Side-chain swaps in a nanobody against a bacterial response regulatory domain-containing protein

The target was a response regulatory domain-containing protein from bacteria, with this sequence: MAASTKKILLVEDDRFLRRACEASLRQRGFTVVPAMDGEEGLRLARSETPDLILLDLLMPRLPGIEVLRALKADGATKNIPVLVLSNSSREQDVAEVMELGAVDYWVKANLSLKELSERVVRLLGG

The starting nanobody (VHH), numbered sequentially along its chain: QVQLVESGGGLAQAGGSLRLSCAASGRTFNIYMMAWFRQPPGKEREFVAAGRWEDGTTYYADSVKGRFTISRDNAKNTVYLQMNSLKPEDTAVYYCAARVLYTSGRPRYDLYWGQGTQVTVSS

Computed backbone of the complex, before any changes:
């Protein structure tokens, strides 16, 4: 069966991590649209209509939780699955992420890039 | 296309226990995560607990951690919330929710809610 290429918006401000994630996901056959900050992430979510958004919470100017809130408030983007990535599993962050309607919350420190890309493949049915 | 039915609510004394159940039916193979939320009187709905369907990873709100346990029975498409050491602050309507991902074609996310079950904890 011919599979359509899935498009992932990756919102991550750390250049090295962003590039490494891009490479890992592209190696699995995904189209990856990188965003270097939350404002770019919001703009690209609307213009690129991705199949999944990988959203880092810890960004300096516009925190990822505010990006998530904006995505779920906008009719053009509210139905796009958002997977939140974070360096910690603080329960306060998890509760807010779940209340705002993210699909899941993944702790980056617990996942290699290989494991991350494998989970994305499983999530998107690849 | 997923239907959720909660049961097990009722009256409990402080310090007591209750076990809530949420049975899922319909197109359940697309369920990604099952969760419990609650709405205390006069307050907004708040997160309680969630479990990722495939691998059983669990999440809890601070207010219930250590007292409540989410679990599941895949054979019955049912998720449970074991509520121990109940407090009057736990009084709320408890809602089951299912996060469903459709990955055929363009992926999309749907959120399904049950009708709720009342839990009342008296001092």
């Amino acid at each position: 069966m011919a599979a359509s290429t899935k498009k992932i918006l990756l919102v991550e401000d750390d250049r090295f991590l962003r590039r490494a994630c891009e490479a890992s996901l592209r190696q699995r056959g995904f189209t990856v649209v990188p965003a270097m900050d939350g404002e770019e992430g919001l703009r690209l979510a609307r213009s690129e209509t991705p199949d999944l958004i990988l959203l880092d919470l810890l960004m300096p100017r516009l925190p990822g939780i505010e990006v998530l809130r904006a995505l779920k408030a906008d009719g053009a983007t509210k139905n796009i699955p958002v997977l939140v990535l974070s360096n910690s599993s603080r329960e306060q962050d998890v509760a807010e992420v779940m209340e705002l309607g993210a699909v899941d919350y993944w702790v980056k420190a617990n996942l290699s890039l290989k494991e991350l890309s494998e989970r994305v493949v499983r999530l998107l049915g690849g | 296309q997923v239907q959720l039915v909660e049961s097990g609510g009722g009256l409990a004394q402080a310090g007591g226990s209750l076990r809530l159940s949420c049975a899922a039916s319909g197109r359940t193979f697309n369920i990604y995560m099952m969760a419990w939320f609650r709405q205390p009187p006069g307050k907004e709905r708040e997160f309680v607990a969630a479990g990722r369907w495939e691998d059983g990873t669990t999440y809890y709100a601070d207010s219930v951690k250590g007292r409540f346990t989410i679990s599941r029975d895949n054979a019955k498409n049912t998720v449970y919330l074991q509520m121990n050491s109940l407090k009057p602050e736990d009084t709320a309507v408890y809602y089951c929710a299912a996060r469903v991902l459709y990955t055929s074609g363009r992926p999309r996310y749907d959120l399904y809610w049950g009708q709720g079950t009342q839990v009342t904890v008296s001092s």

All structures here were predicted, and every statement about binding rests on scoring their interfaces, not on measurement.

1. With R52K+T103S, predicted affinity fell far below that of the starting design, and the variant could not be placed reliably on the target. R52, in CDR2, had formed a salt bridge with target D104 despite lying near the positively charged target R119. T103, in CDR3, had rested against target L124. Lysine keeps the charge but lacks arginine's broad, hydrogen-bonding guanidinium group, while serine gives up a methyl group. Either loss could have mattered.

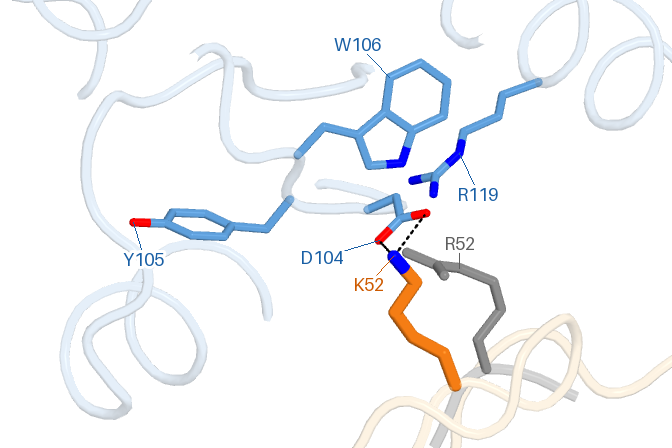
R52K is shown near target D104, Y105, W106 and R119, with the old side chain gray, the new one orange and the target's residues blue. Here and below, any dashes link polar atoms that lie close in one sampled model; a bond that most other predictions lack is treated as absent in the text.

2. R99L, in CDR3, was predicted to weaken binding greatly. The arginine had lain against target M98 and hydrogen-bonded to the backbone of target M98 and A102. Leucine offers a nonpolar surface but no side-chain donor for backbone carbonyls, which may explain why no dependable model of the complex emerged.

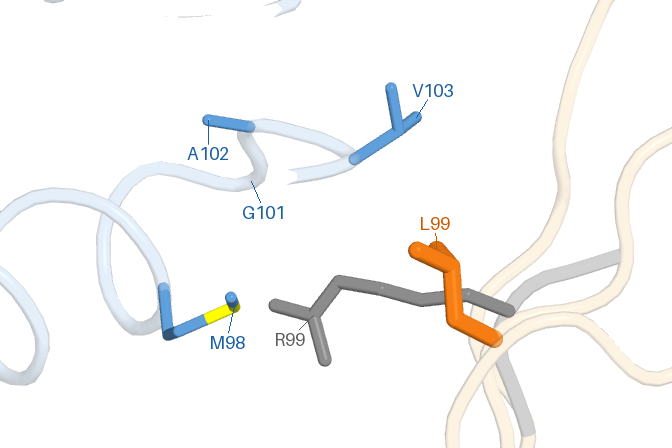
R99L is shown with target M98, G101, A102 and V103.

3. R106S scored far below the starting design. This CDR3 arginine had made a salt bridge with target D51 and a hydrogen bond to the backbone of target T49. Serine is uncharged and much shorter, so it probably could not span the gap to that edge of the site, although the variant's position was too uncertain to confirm this.

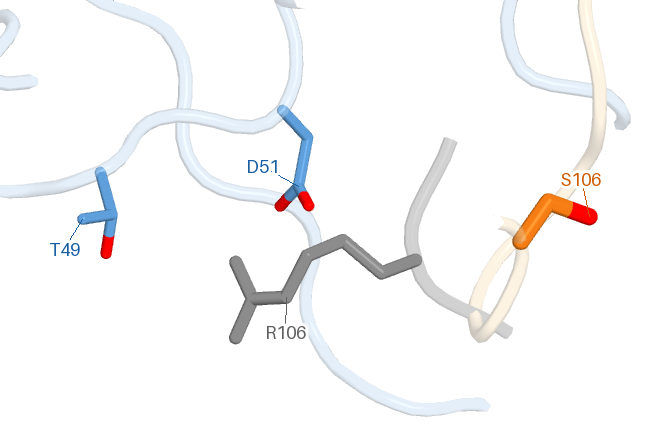
R106S, laid onto the earlier design's pose, is shown with target T49 and D51.

4. The L101V variant was expected to be a much weaker binder, and its placement was unresolved. In CDR3, L101 had touched target P81 and L123. Valine is also hydrophobic, but it is a carbon shorter and branches next to the backbone. Reach or loop shape therefore seemed to matter beyond nonpolar character.

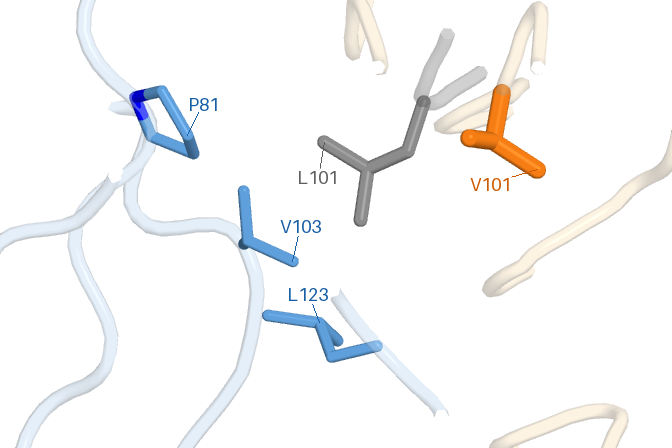
L101V is shown with target P81, V103 and L123.

5. M33L, in CDR1, left predicted affinity about the same. Methionine had packed against target M98 and D104, whereas the branched leucine only grazed these residues and target V103. Elsewhere, binder D55 gained a salt bridge with target R119, and binder L101 lost contact with target P81. The gains and losses may have cancelled, and the starting design remained the best design so far.

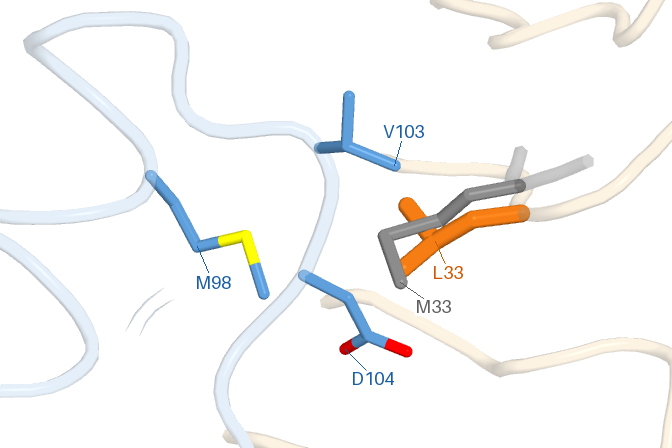
M33L is shown with target M98, V103 and D104.

6. For Y32F+R52H, predicted affinity was far lower, and no trustworthy complex was obtained. Y32, in CDR1, had packed against target V103, D104 and L123 and hydrogen-bonded to D104, the salt-bridge partner of binder R52. Phenylalanine keeps the ring without the hydroxyl, and histidine is shorter than arginine and mostly neutral. Both swaps could have deprived the same target aspartate of a partner, but their effects could not be separated.

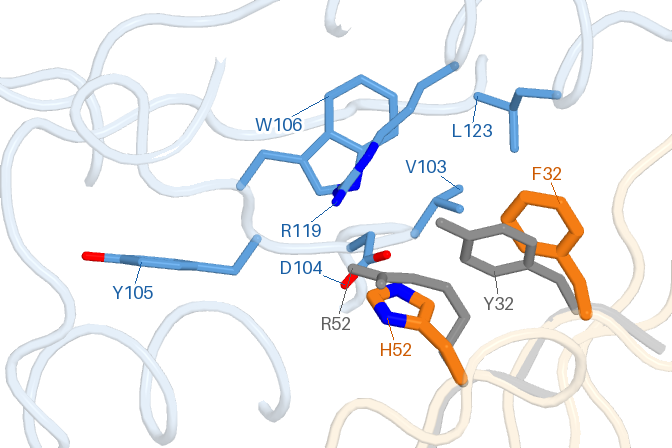
Y32F+R52H, laid onto the earlier design's pose, is shown with target V103, D104, R119 and L123.

7. R52V+E54D, both in CDR2, lowered predicted affinity sharply and left the binding orientation in doubt. Valine could not replace the salt bridge from R52 to target D104. E54 had only brushed target R122, and aspartate offered the same charge with less reach. The arginine's removal seemed the likelier cause, given its firmer contact, though neither swap was tried alone.

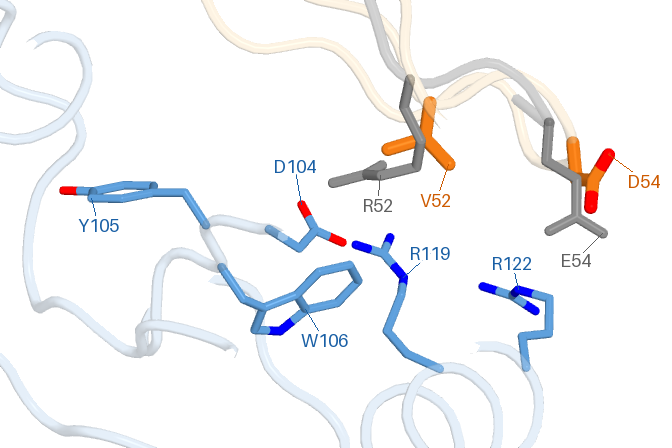
R52V+E54D is shown with target D104, Y105, W106, R119 and R122.

8. F29S+Y109L scored above the starting design and became the best design so far. Position 29, in CDR1, had no persistent target contact before or after. In CDR3, Y109 had packed against target P81, G101 and V103 and hydrogen-bonded to the G101 backbone, while leucine kept only the P81 contact. Binder L101 also lost target P81, and binder R106 lost its bonds to target T49 and D51. These losses did not explain the gain, and neither swap could be credited alone. They did suggest that the earlier R106S result involved more than those bonds.

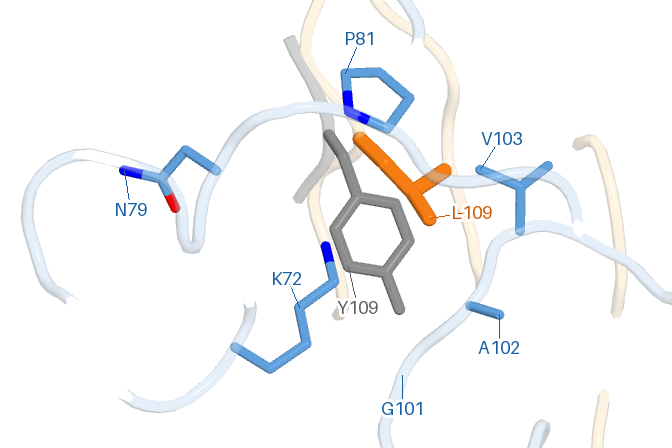
Y109L is shown with target N79, P81, G101, A102 and V103.

9. Predicted affinity rose again with T103L+L109F, and both CDR3 swaps were carried forward. T103 had by then lost steady contact with the target, and the larger leucine reached target L124. F109 kept the contact with target P81 and added V103 and L123. Binder R106 recovered its bonds to target T49 and D51, and binder M33 packed against target D104. Fuller coverage of this hydrophobic patch was a plausible reason for the gain, with each swap's share unknown.

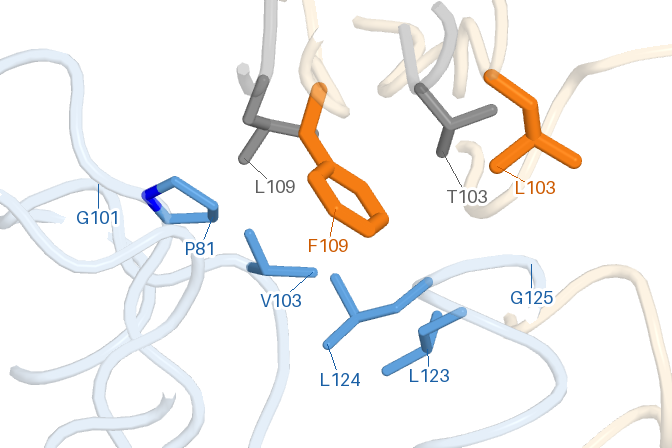
T103L+L109F is shown with target P81, V103, L123 and L124.

10. P107L, in CDR3, was predicted to weaken binding and was not kept. Proline had packed against target K6 and L124. Leucine retained L124 and traded K6 for target L52 and P81, while binder G105 gained a backbone hydrogen bond to target K6. The added contacts did not account for the decline. Proline's ring restricts the backbone, so it may have held the loop in a useful shape.

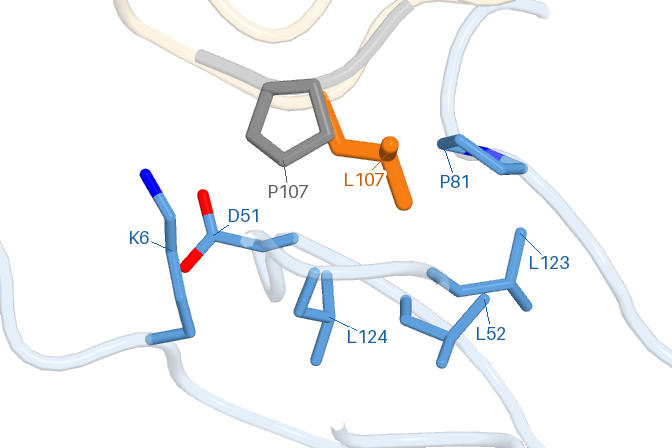
P107L is shown with target K6, D51, L52, P81 and L124.

11. R52I+R106G scored far below the best design so far and had no reliable placement. The swaps removed arginines that had formed salt bridges on different parts of the target, R52 with target D104 and R106 with target D51. Isoleucine cannot pair with a carboxylate, and glycine has no side chain and may have loosened CDR3. The result agreed with earlier variants at both positions without isolating either.

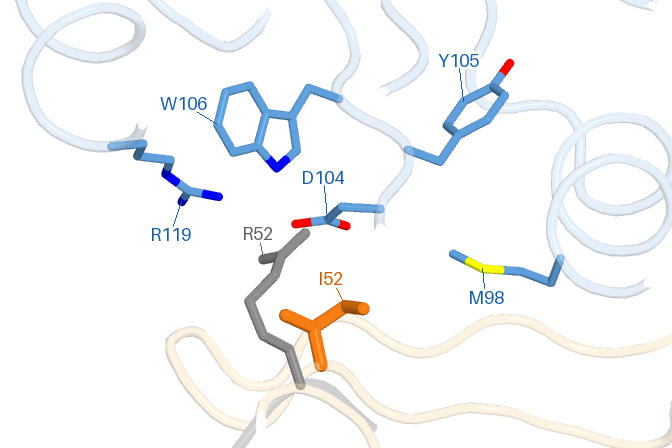
R52I is shown with target M98, D104, Y105, W106 and R119.

12. With R99S+F109L, predicted affinity fell steeply. In the best design so far, R99 had hydrogen-bonded to the backbone of target G101 and packed against target V103, whereas serine made no lasting contact. L109 kept target V103 and made a backbone-to-backbone hydrogen bond with target N79, but lost target P81 and L123. Binder G105 and R108 gained contacts with target K6 and N79, respectively. However, binder M33 lost target D104, binder Y59 lost its bond to the target Y105 backbone, and binder R106 lost its salt bridge. Since leucine at 109 had been tolerated before, R99S was the stronger suspect.

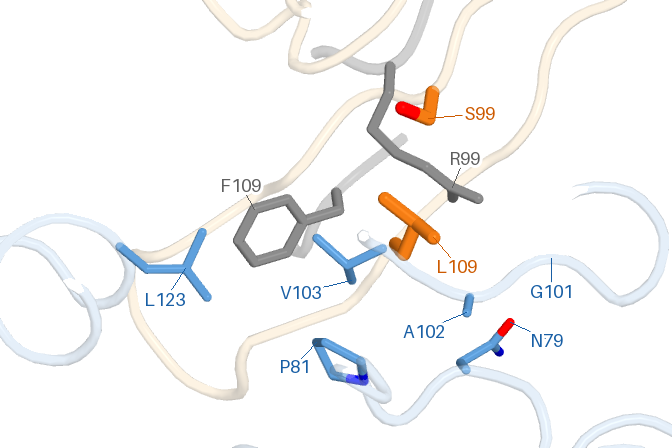
R99S+F109L is shown with target N79, P81, G101, V103 and L123.

13. The R99L+P107V variant was expected to be a far weaker binder, and its position on the target remained unsettled. Leucine could not supply the hydrogen bond from R99 to the target G101 backbone, and valine replaced the proline that had rested on target K6 and L124. R99L alone had been very costly in the starting design, so this result said little about valine.

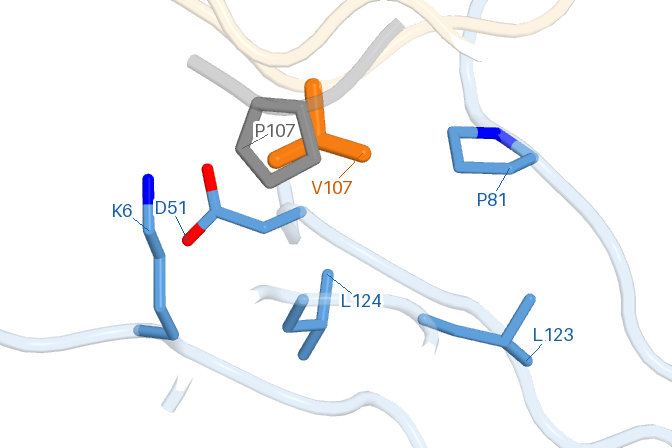
P107V is shown with target K6, D51, P81, L123 and L124.

14. D110E, in CDR3, was predicted to strengthen binding and was carried forward. Aspartate had made no steady target contact, and the longer glutamate only grazed target N79. Around it, binder R99 moved its hydrogen bond from the backbone of target G101 to that of M98, binder L101 and P107 gained contact with target P81, and binder F109 lost target L123. The benefit was probably indirect, arising from a reseating of the loop.

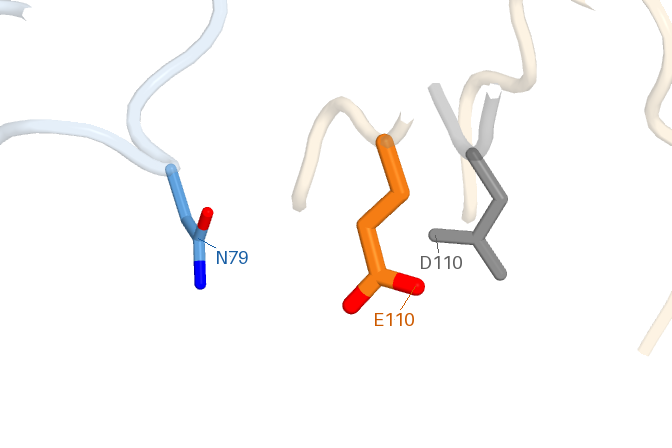
D110E is shown with target N79.

15. For P107E, predicted affinity was much lower. Proline had packed against target K6, D51 and P81, while glutamate held no stable contact. Binder L101 lost target P81, binder F109 lost its backbone hydrogen bond with target N79, and binder R99 switched back from target M98 to G101. As with P107L, losing the ring may have disturbed the loop, and a negative charge near target D51 could have added to the cost.

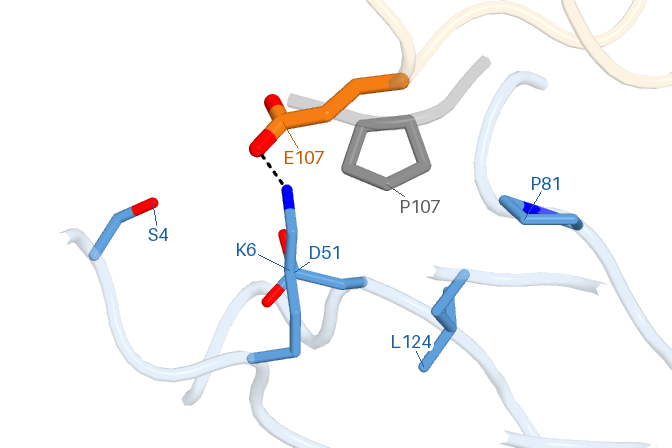
P107E is shown with target K6, D51, P81 and L124.

The best design overall was variant 14, which differed from the start by F29S+T103L+Y109F+D110E. Its predicted affinity was far higher than the starting design's, and its interface was modelled with confidence. Its sequence was: QVQLVESGGGLAQAGGSLRLSCAASGRTSNIYMMAWFRQPPGKEREFVAAGRWEDGTTYYADSVKGRFTISRDNAKNTVYLQMNSLKPEDTAVYYCAARVLYLSGRPRFELYWGQGTQVTVSS

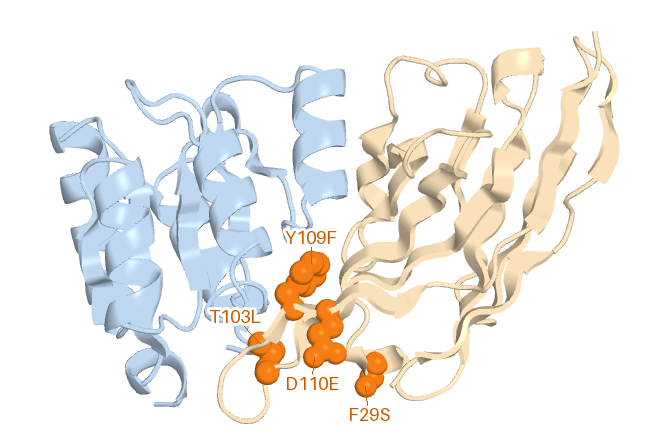
The whole final complex is shown with the target pale blue, the binder pale orange and the side chains that differ from the start as orange spheres.

For this target, the predictions favored polar partners for D104 and the nearby exposed backbone. Binder R52, Y32 and Y59 all bonded to target D104, while binder R99 hydrogen-bonded to the backbone of target M98 and A102. Every variant lacking R52 or R99 scored far lower, though only R99 was swapped alone. Binder F37, F47, M33 and Y59 covered the target's helical face from V94 to E99, and binder E54 and K65 formed salt bridges with target R122 and E91, respectively. Of these supporting positions, only 33 was varied alone, and it tolerated leucine.

In CDR3, the predictions favored sizeable nonpolar side chains, namely L101, L103 and F109, over target P81, V103, L123 and L124. They also favored proline at binder position 107, glutamate at 110 and arginine at 106, even though that arginine finally just packed against target T49. The changes to avoid were removing any of the three arginines, shortening L101 and replacing P107, especially with an acidic residue.